Researcher: The surface this nanobody covers on DamX, a cell division protein from Pseudomonas fluorescens, is mostly beta strands, with loops and helices around them.

The target sequence is: MTVAKAAGGSWYAGQPTGNYVVQILGTSSESAAQNFVKEQGGEYRYFKKVLNGKPLYVITYGNFANRDAAVSAIKALPAKVQAGKPWPRTVASVQQELATTR

The starting nanobody is: QVKLEESGGGSVQAGGSLRLSCAASGHISDFRGWGWFRQVPGKEREGVARISNYDGYTWYADSVRDRFTISQDNAKNTVYLQMNSLKLEDTAIYYCTLERLYTLDYGKGYEVWGQGTQVTVSS

Co-folded model of the target and the binder:
């Protein structure tokens, strides 16, 4: 997986709007987000949002057909990740945030 | 900076109803959802209800399910807790919260809490 592909919002734009991702955590440092995704591998991705003129990089896990599948996936995440209280959210909600950032 | 203000608390007889409101000052798009907690003095706070800003999903503690309903009006930056069929055990201080995304930069400062509003249920 290339760093450039992990940084883009285009992956989220191409997914069914009713699907769910698991929101893991955010960081103001793009390098920290990139390192997280690189070290965890697999289905971790991130997108950039801009809030009050400042970037926030939001890390997500997976791509699930429904909320129950996303919730089940949370239970399988490492305990340290679960301590941040990961939260299922629709792809539509991510797409809406990406649209307002552009 | 976001501030929360609860209202709607008070005294009611068992079996009655109350509606709590909580208004946020400021922009809430950073927050993933609202919560209501309650605390009986001398005991730990317990979660009562939560609602997601992303998909509107609601969660309720077993002790209040089917009696309490959480709802939100994002145009007014307000969350509500409709409490029906109130019981003596529902007597507590009720707090609203906003819960933001956990961040590596700032640690666990991800919740904002209101000052609380007293609910008293009498027989």
């Amino acid at each position: 997986m290339t760093v450039a592909k992990a940084a883009g919002g285009s992956w989220y734009a191409g997914q069914p709007t009713g699907n769910y991702v698991v929101q893991i955590l955010g960081t103001s440092s793009e390098s920290a987000a990139q390192n997280f995704v690189k070290e965890q591998g697999g289905e971790y991705r991130y997108f950039k949002k801009v809030l009050n003129g400042k970037p926030l990089y939001v890390i997500t896990y997976g791509n699930f057909a429904n909320r129950d599948a996303a919730v089940s996936a949370i239970k399988a995440l490492p305990a340290k990740v679960q301590a941040g209280k990961p939260w299922p959210r629709t792809v539509a909600s991510v797409q809406q945030e990406l649209a307002t950032t552009r | 900076q976001v501030k929360l203000e609860e209202s709607g608390g008070g005294s009611v007889q068992a079996g009655g109803s109350l509606r709590l409101s909580c208004a946020a000052s400021g922009h809430i798009s950073d927050f993933r959802g609202w919560g209501w907690f309650r605390q009986v003095p001398g005991k730990e706070r317990e979660g009562v209800a939560r609602i997601s800003n992303y998909d509107g999903y609601t969660w309720y503690a077993d002790s209040v399910r089917d009696r309490f309903t959480i709802s939100q009006d994002n145009a007014k930056n307000t969350v509500y807790l409709q409490m029906n069929s109130l019981k003596l055990e529902d007597t507590a201080i009720y707090y609203c919260t906003l819960e933001r995304l956990y961040t590596l930069d700032y640690g666990k400062g991800y919740e904002v809490w209101g000052q609380g509003t007293q609910v008293t249920v009498s027989s």

How do they meet?

Modeller: Numbering runs sequentially along each chain, without an antibody scheme. CDR3 lies along the target strand from Gln23 to Thr27. CDR2 reaches the target's Tyr20, Arg67 and Trp87, and CDR1 its Leu51, Lys85 and Trp87. All structures and binding changes here are computed, not measured. Each mutant is compared with the template, the best design so far.

Researcher: Does R32Y+Y54F+L101W raise, lower or preserve binding?

Modeller: It lowers predicted binding, and no reliable pose emerges. In the template, the binder's Arg32 hydrogen-bonds to the target's Lys85 backbone, Tyr54 hydrogen-bonds to the target's Gln23, and Leu101 rests against that same Gln23 strand. Lost polar groups or added bulk could be responsible, but the edits cannot be separated.

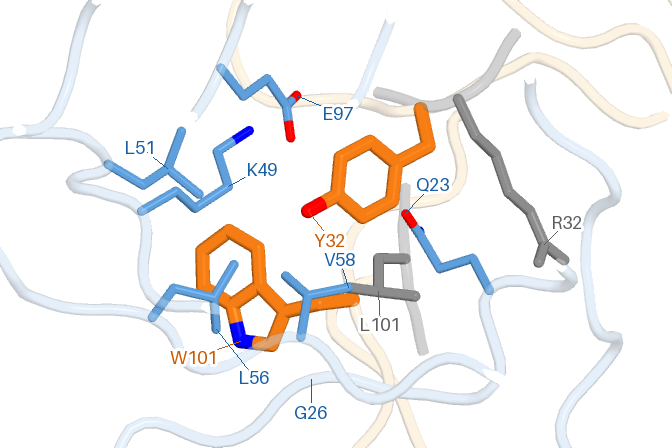
L101W and R32Y near the target's Gln23, Gly26 and Leu51, with old side chains gray, new ones orange and target residues blue. The close-ups each come from a single predicted structure, whose polar contacts are dashed; the text goes by what most predictions agree on, which may be fewer bonds.

Researcher: Is the S52I mutant going to bind worse?

Modeller: Yes, it is predicted to bind worse. Ser52 in CDR2 only grazes the target's Trp87, and with isoleucine the complex cannot be placed confidently. There may be too little room for a branched side chain.

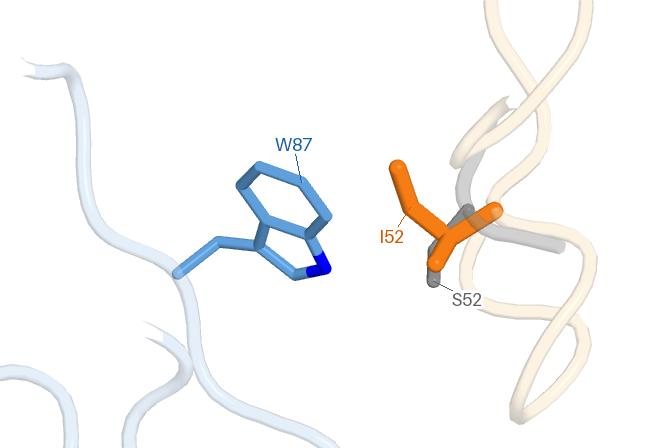
S52I beside the target's Trp87.

Researcher: Is the interaction likely to be reinforced by R32M?

Modeller: No, it is likely left as is. Methionine at this CDR1 position gives up arginine's hydrogen bond and packing with the target's Lys85 but still lies against Trp87. A long, flexible side chain on that ring seems sufficient. The template keeps Arg32.

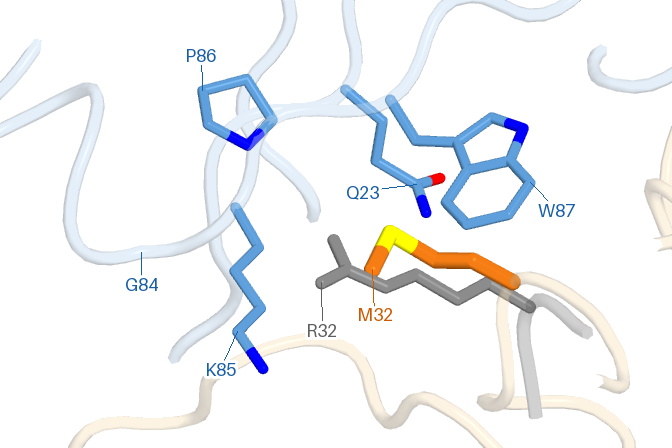
R32M with the target's Lys85 and Trp87.

Researcher: Would S52L leave the nanobody binding any differently?

Modeller: Yes, more weakly in the prediction, again without a dependable pose. Leucine branches farther from the backbone than isoleucine, yet also fares worse. That suggests the spot beside the target's Trp87 needs something small, or serine's hydroxyl.

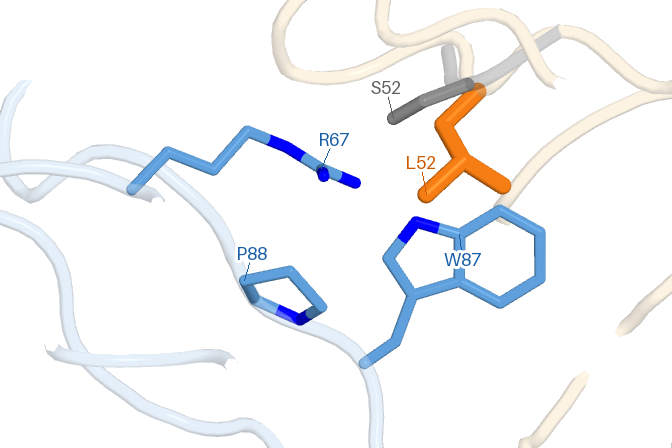
S52L laid onto the template's pose, near the target's Arg67, Trp87 and Pro88.

Researcher: What does D30L do to binding?

Modeller: It raises predicted binding. Both residues at this CDR1 position touch the target's Leu51, but leucine offers a hydrophobic partner where aspartate puts a charge, which plausibly explains the gain. The binder's Asp55 also picks up packing against the target's Tyr20. D30L joins the template.

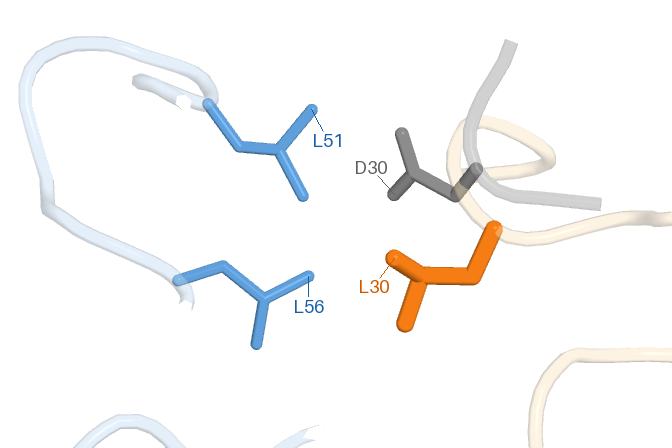
D30L near the target's Leu51 and Leu56.

Researcher: Will the Y57V mutant bind worse?

Modeller: Yes, worse, the model predicts. Tyr57 in CDR2 leans on the target's helical Arg67, and valine still touches it. An aromatic face can stack against arginine's flat, charged end, so the smaller valine probably makes a poorer version of that contact.

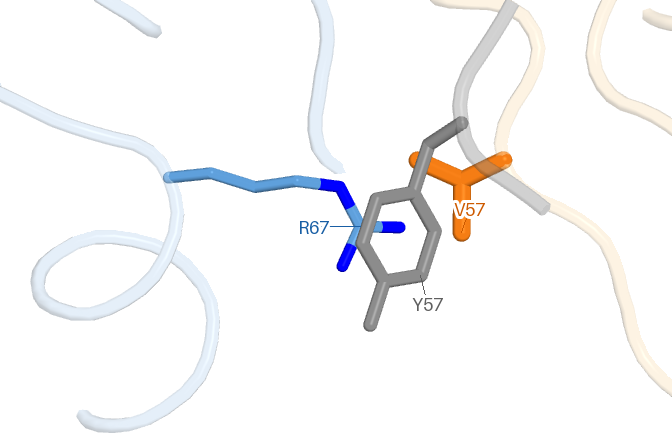
Y57V next to the target's Arg67.

Researcher: Is Y110F likely to reinforce the interaction?

Modeller: Yes, it is likely reinforced. Tyr110 in CDR3 sits against the target's Lys85, whereas phenylalanine holds no consistent target contact in this mutant. The contacts therefore don't explain the gain from removing the hydroxyl. Y110F is carried forward.

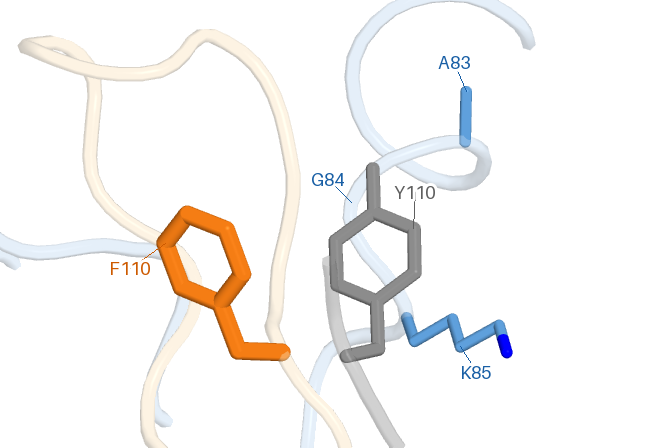
Y110F near the target's Ala83, Gly84 and Lys85.

Researcher: Would T103I make any difference to binding?

Modeller: No, essentially none is predicted. Isoleucine in CDR3 keeps threonine's contact with the target's Gly26 and also reaches Leu56. That hydrophobic pairing looks suitable but brings no clear benefit, so the template stays as it is.

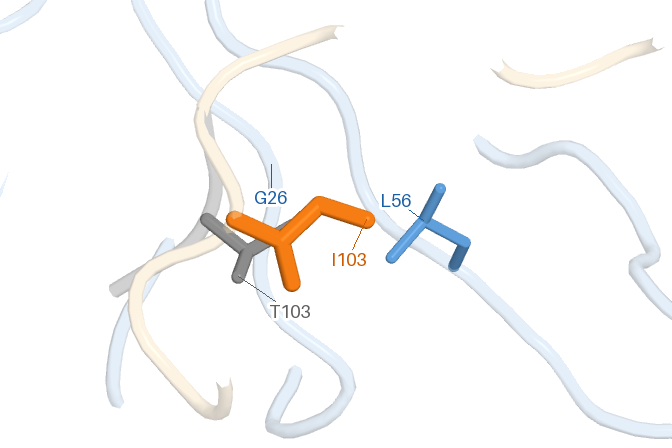
T103I with the target's Gly26 and Leu56.

Researcher: Does T103I+D105E+K108E raise, lower or preserve binding?

Modeller: It raises computed binding. Within CDR3, Ile103 touches the target's Leu56 instead of Gly26, and Glu105 retains aspartate's hydrogen bonds to the target's Thr27 and Ser28. Neither lysine nor glutamate at 108 has a stable target contact. Since T103I alone is neutral, the gain seems to need at least one of the other edits. Glutamate's longer reach or the loop's more negative charge might help, but neither is isolated. All three edits enter the template.

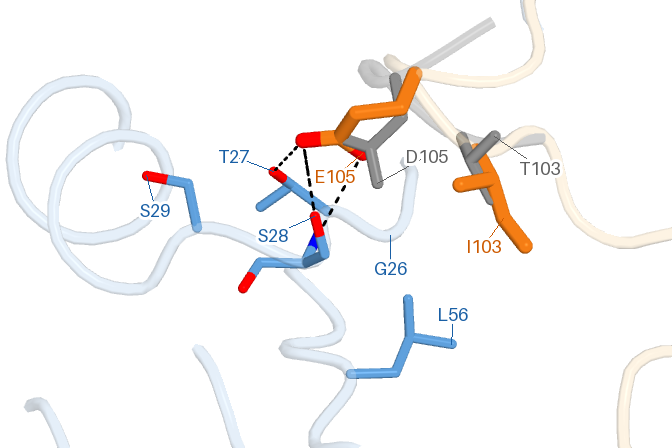
D105E and T103I near the target's Gly26, Thr27, Ser28 and Leu56.

Researcher: Is the D55W mutant going to bind worse?

Modeller: Yes, far worse in the prediction. Asp55 in CDR2 forms a salt bridge with the target's Arg67, and hydrogen-bonds to and packs against its Tyr20. With tryptophan, no trustworthy pose remains. Replacing a compact acid with a large neutral ring probably both removes that pairing and crowds the site.

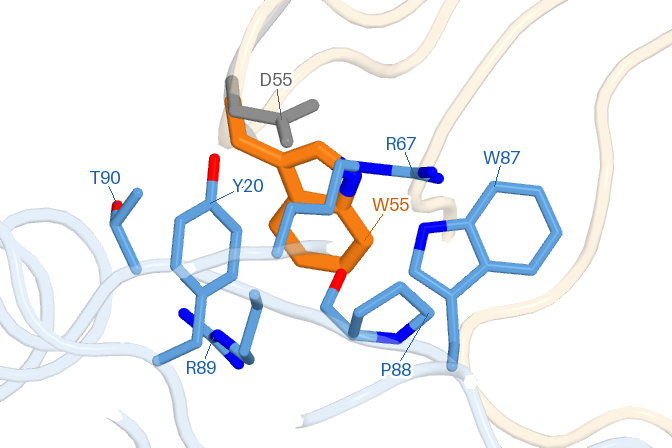
D55W laid onto the template's pose, near the target's Tyr20, Arg67 and Trp87.

Researcher: Is the interaction likely to be strengthened by Y102F?

Modeller: No, it is likely unchanged. Either ring in CDR3 rests on the target's Leu25 and Gly84, and the backbone hydrogen bond to Gly26 persists. The hydroxyl appears dispensable, though the template keeps Tyr102.

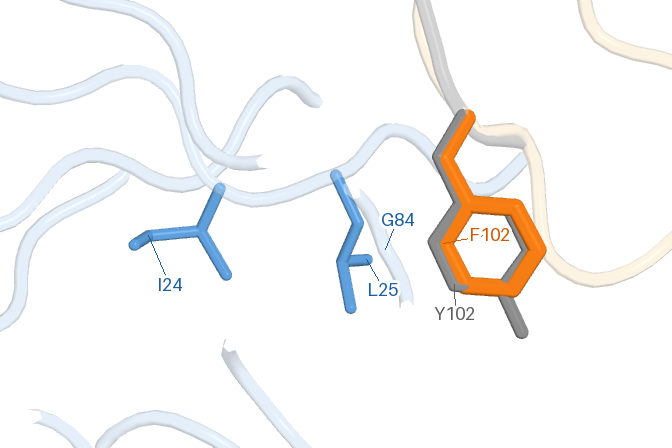
Y102F with the target's Ile24, Leu25 and Gly84.

Researcher: Would S29N change how well the nanobody binds?

Modeller: No, predicted binding is about the same. Ser29 in CDR1 just brushes the target's Lys49 and Leu51, while asparagine settles against Leu51. A polar amide probably gains little from a hydrophobic neighbour, and the edit is not kept.

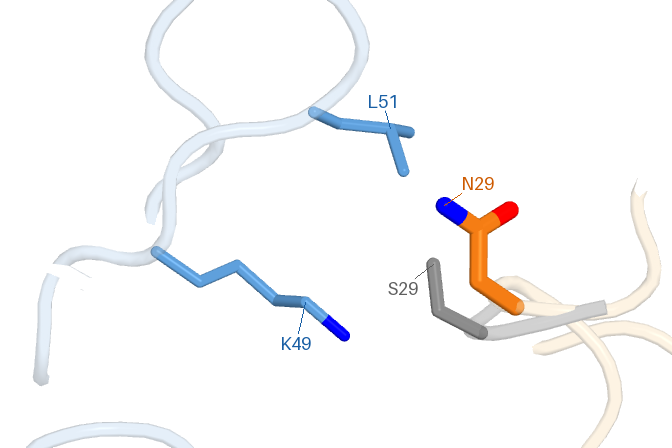
S29N near the target's Lys49 and Leu51.

Researcher: Does L30I raise, lower or preserve binding?

Modeller: It preserves predicted binding. Isoleucine meets the target's Leu51 as leucine does, suggesting that hydrophobic character matters more here than exact shape. The binder's Phe110, which touches the target's Gly84 in the current template, loses that contact without evident cost. Leu30 stays.

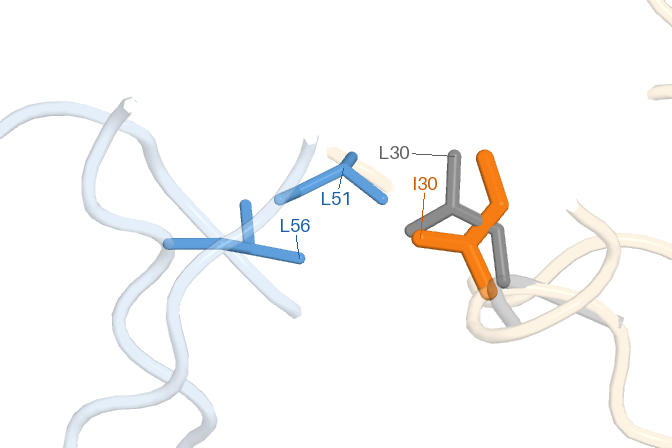
L30I beside the target's Leu51 and Leu56.

Researcher: Will the Y57P mutant bind worse?

Modeller: Yes, it is predicted to be much worse, with no well-defined pose. Like valine, proline removes the aromatic face that meets the target's Arg67. It also restricts the backbone and lacks an amide hydrogen, so distortion of CDR2 may explain the larger loss.

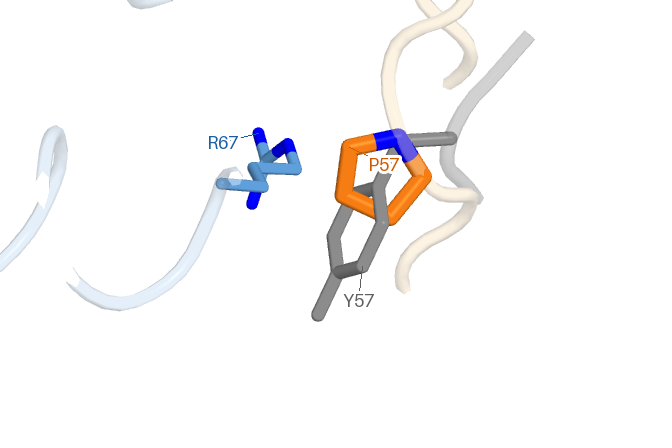
Y57P laid onto the template's pose, by the target's Arg67.

Researcher: Is F110W likely to reinforce the interaction?

Modeller: No, it is likely undermined, and severely. The template's Phe110 now lies against the target's Gly84 and Lys85, while tryptophan keeps only Lys85. That lost contact alone hardly explains it, since it also disappears with L30I. As phenylalanine outperforms both tyrosine and tryptophan, the position may prefer a compact ring without a polar group.

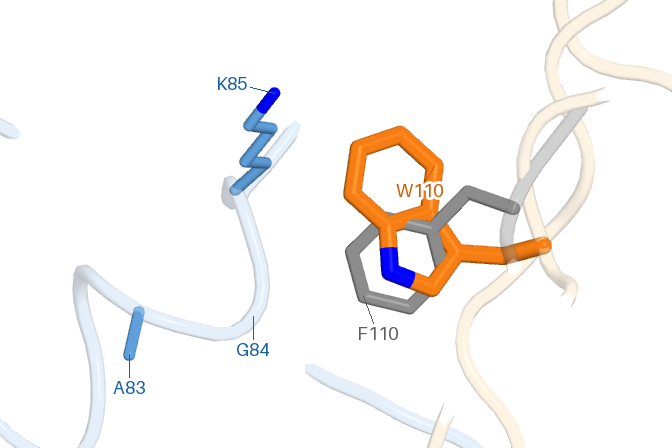
F110W near the target's Ala83, Gly84 and Lys85.

Researcher: Would E99V leave binding any different?

Modeller: Yes, it is expected to be weaker. Glu99 in CDR3 lies against the target's Trp87, and the shorter valine makes no lasting contact with the target. Losing a negative charge near the target's Lys85 may also contribute.

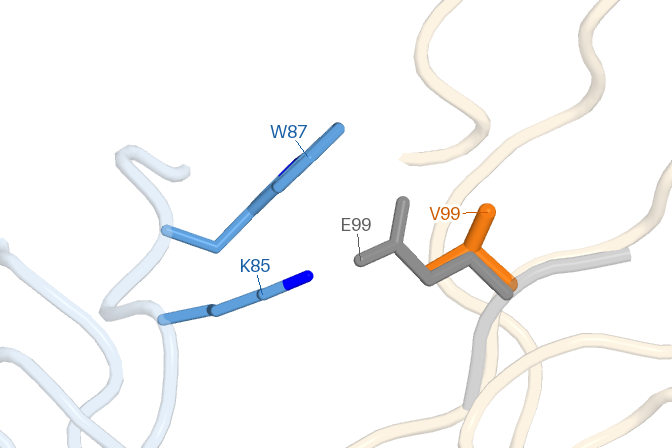
E99V near the target's Lys85 and Trp87.

Researcher: Does L104P raise, lower or preserve binding?

Modeller: It raises predicted binding. Leu104 in CDR3 makes a backbone hydrogen bond with the target's Gly26 and touches Thr27. Proline loses both and packs against the target's Leu25. The binder's Leu101 gains contact with Gly26, while Glu105 loses its packing and side-chain hydrogen bond with the target's Ser28. Proline may hold the loop in a shape that fits well enough to outweigh those losses. L104P is kept.

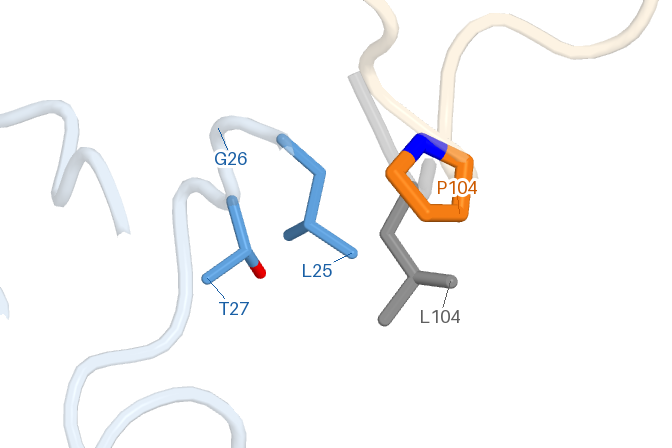
L104P along the target's Leu25, Gly26 and Thr27.

Researcher: Which design is best overall?

Modeller: The one carrying D30L+T103I+L104P+D105E+K108E+Y110F. It is predicted to bind far better than the starting nanobody, with a confidently modelled interface.

Its sequence is: QVKLEESGGGSVQAGGSLRLSCAASGHISLFRGWGWFRQVPGKEREGVARISNYDGYTWYADSVRDRFTISQDNAKNTVYLQMNSLKLEDTAIYYCTLERLYIPEYGEGFEVWGQGTQVTVSS

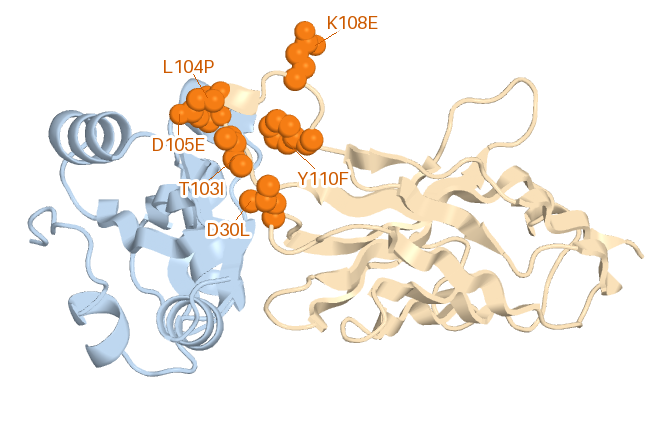
The whole final complex, with the target pale blue, the binder pale orange and side chains that differ from the start as orange spheres.

Researcher: What does this target want from a binder?

Modeller: The predictions favor a CDR3 fitted along the target strand from Gln23 to Thr27. The binder's Leu101, Tyr102, Ile103 and Pro104 supply mostly hydrophobic packing, with a backbone hydrogen bond from 102 to the target's Gly26. Either tyrosine or phenylalanine serves at 102. Glu105 hydrogen-bonds at the strand's end, though its benefit is not separated from that of Glu108. Near the target's Lys85, the preferred residues are phenylalanine at 110 and glutamate at 99, which forms a salt bridge with that lysine in the final model.

In CDR2, they favor an acid at 55 and an aromatic ring at 57, both facing the target's Arg67. Position 52 suits the small serine, which ends up hydrogen-bonded to the target's Trp87. Tyr54 spans the target's Gln23, Trp87, Arg89 and Ser93, but is never changed alone. In CDR1, leucine or isoleucine at 30 suits the target's Leu51, and arginine or methionine at 32 suits its Trp87.

The predictions argue against bulky hydrophobic residues at 52, valine at 57 or 99, and R32Y+Y54F+L101W as a set. The largest predicted losses come from tryptophan at 55 or 110 and proline at 57.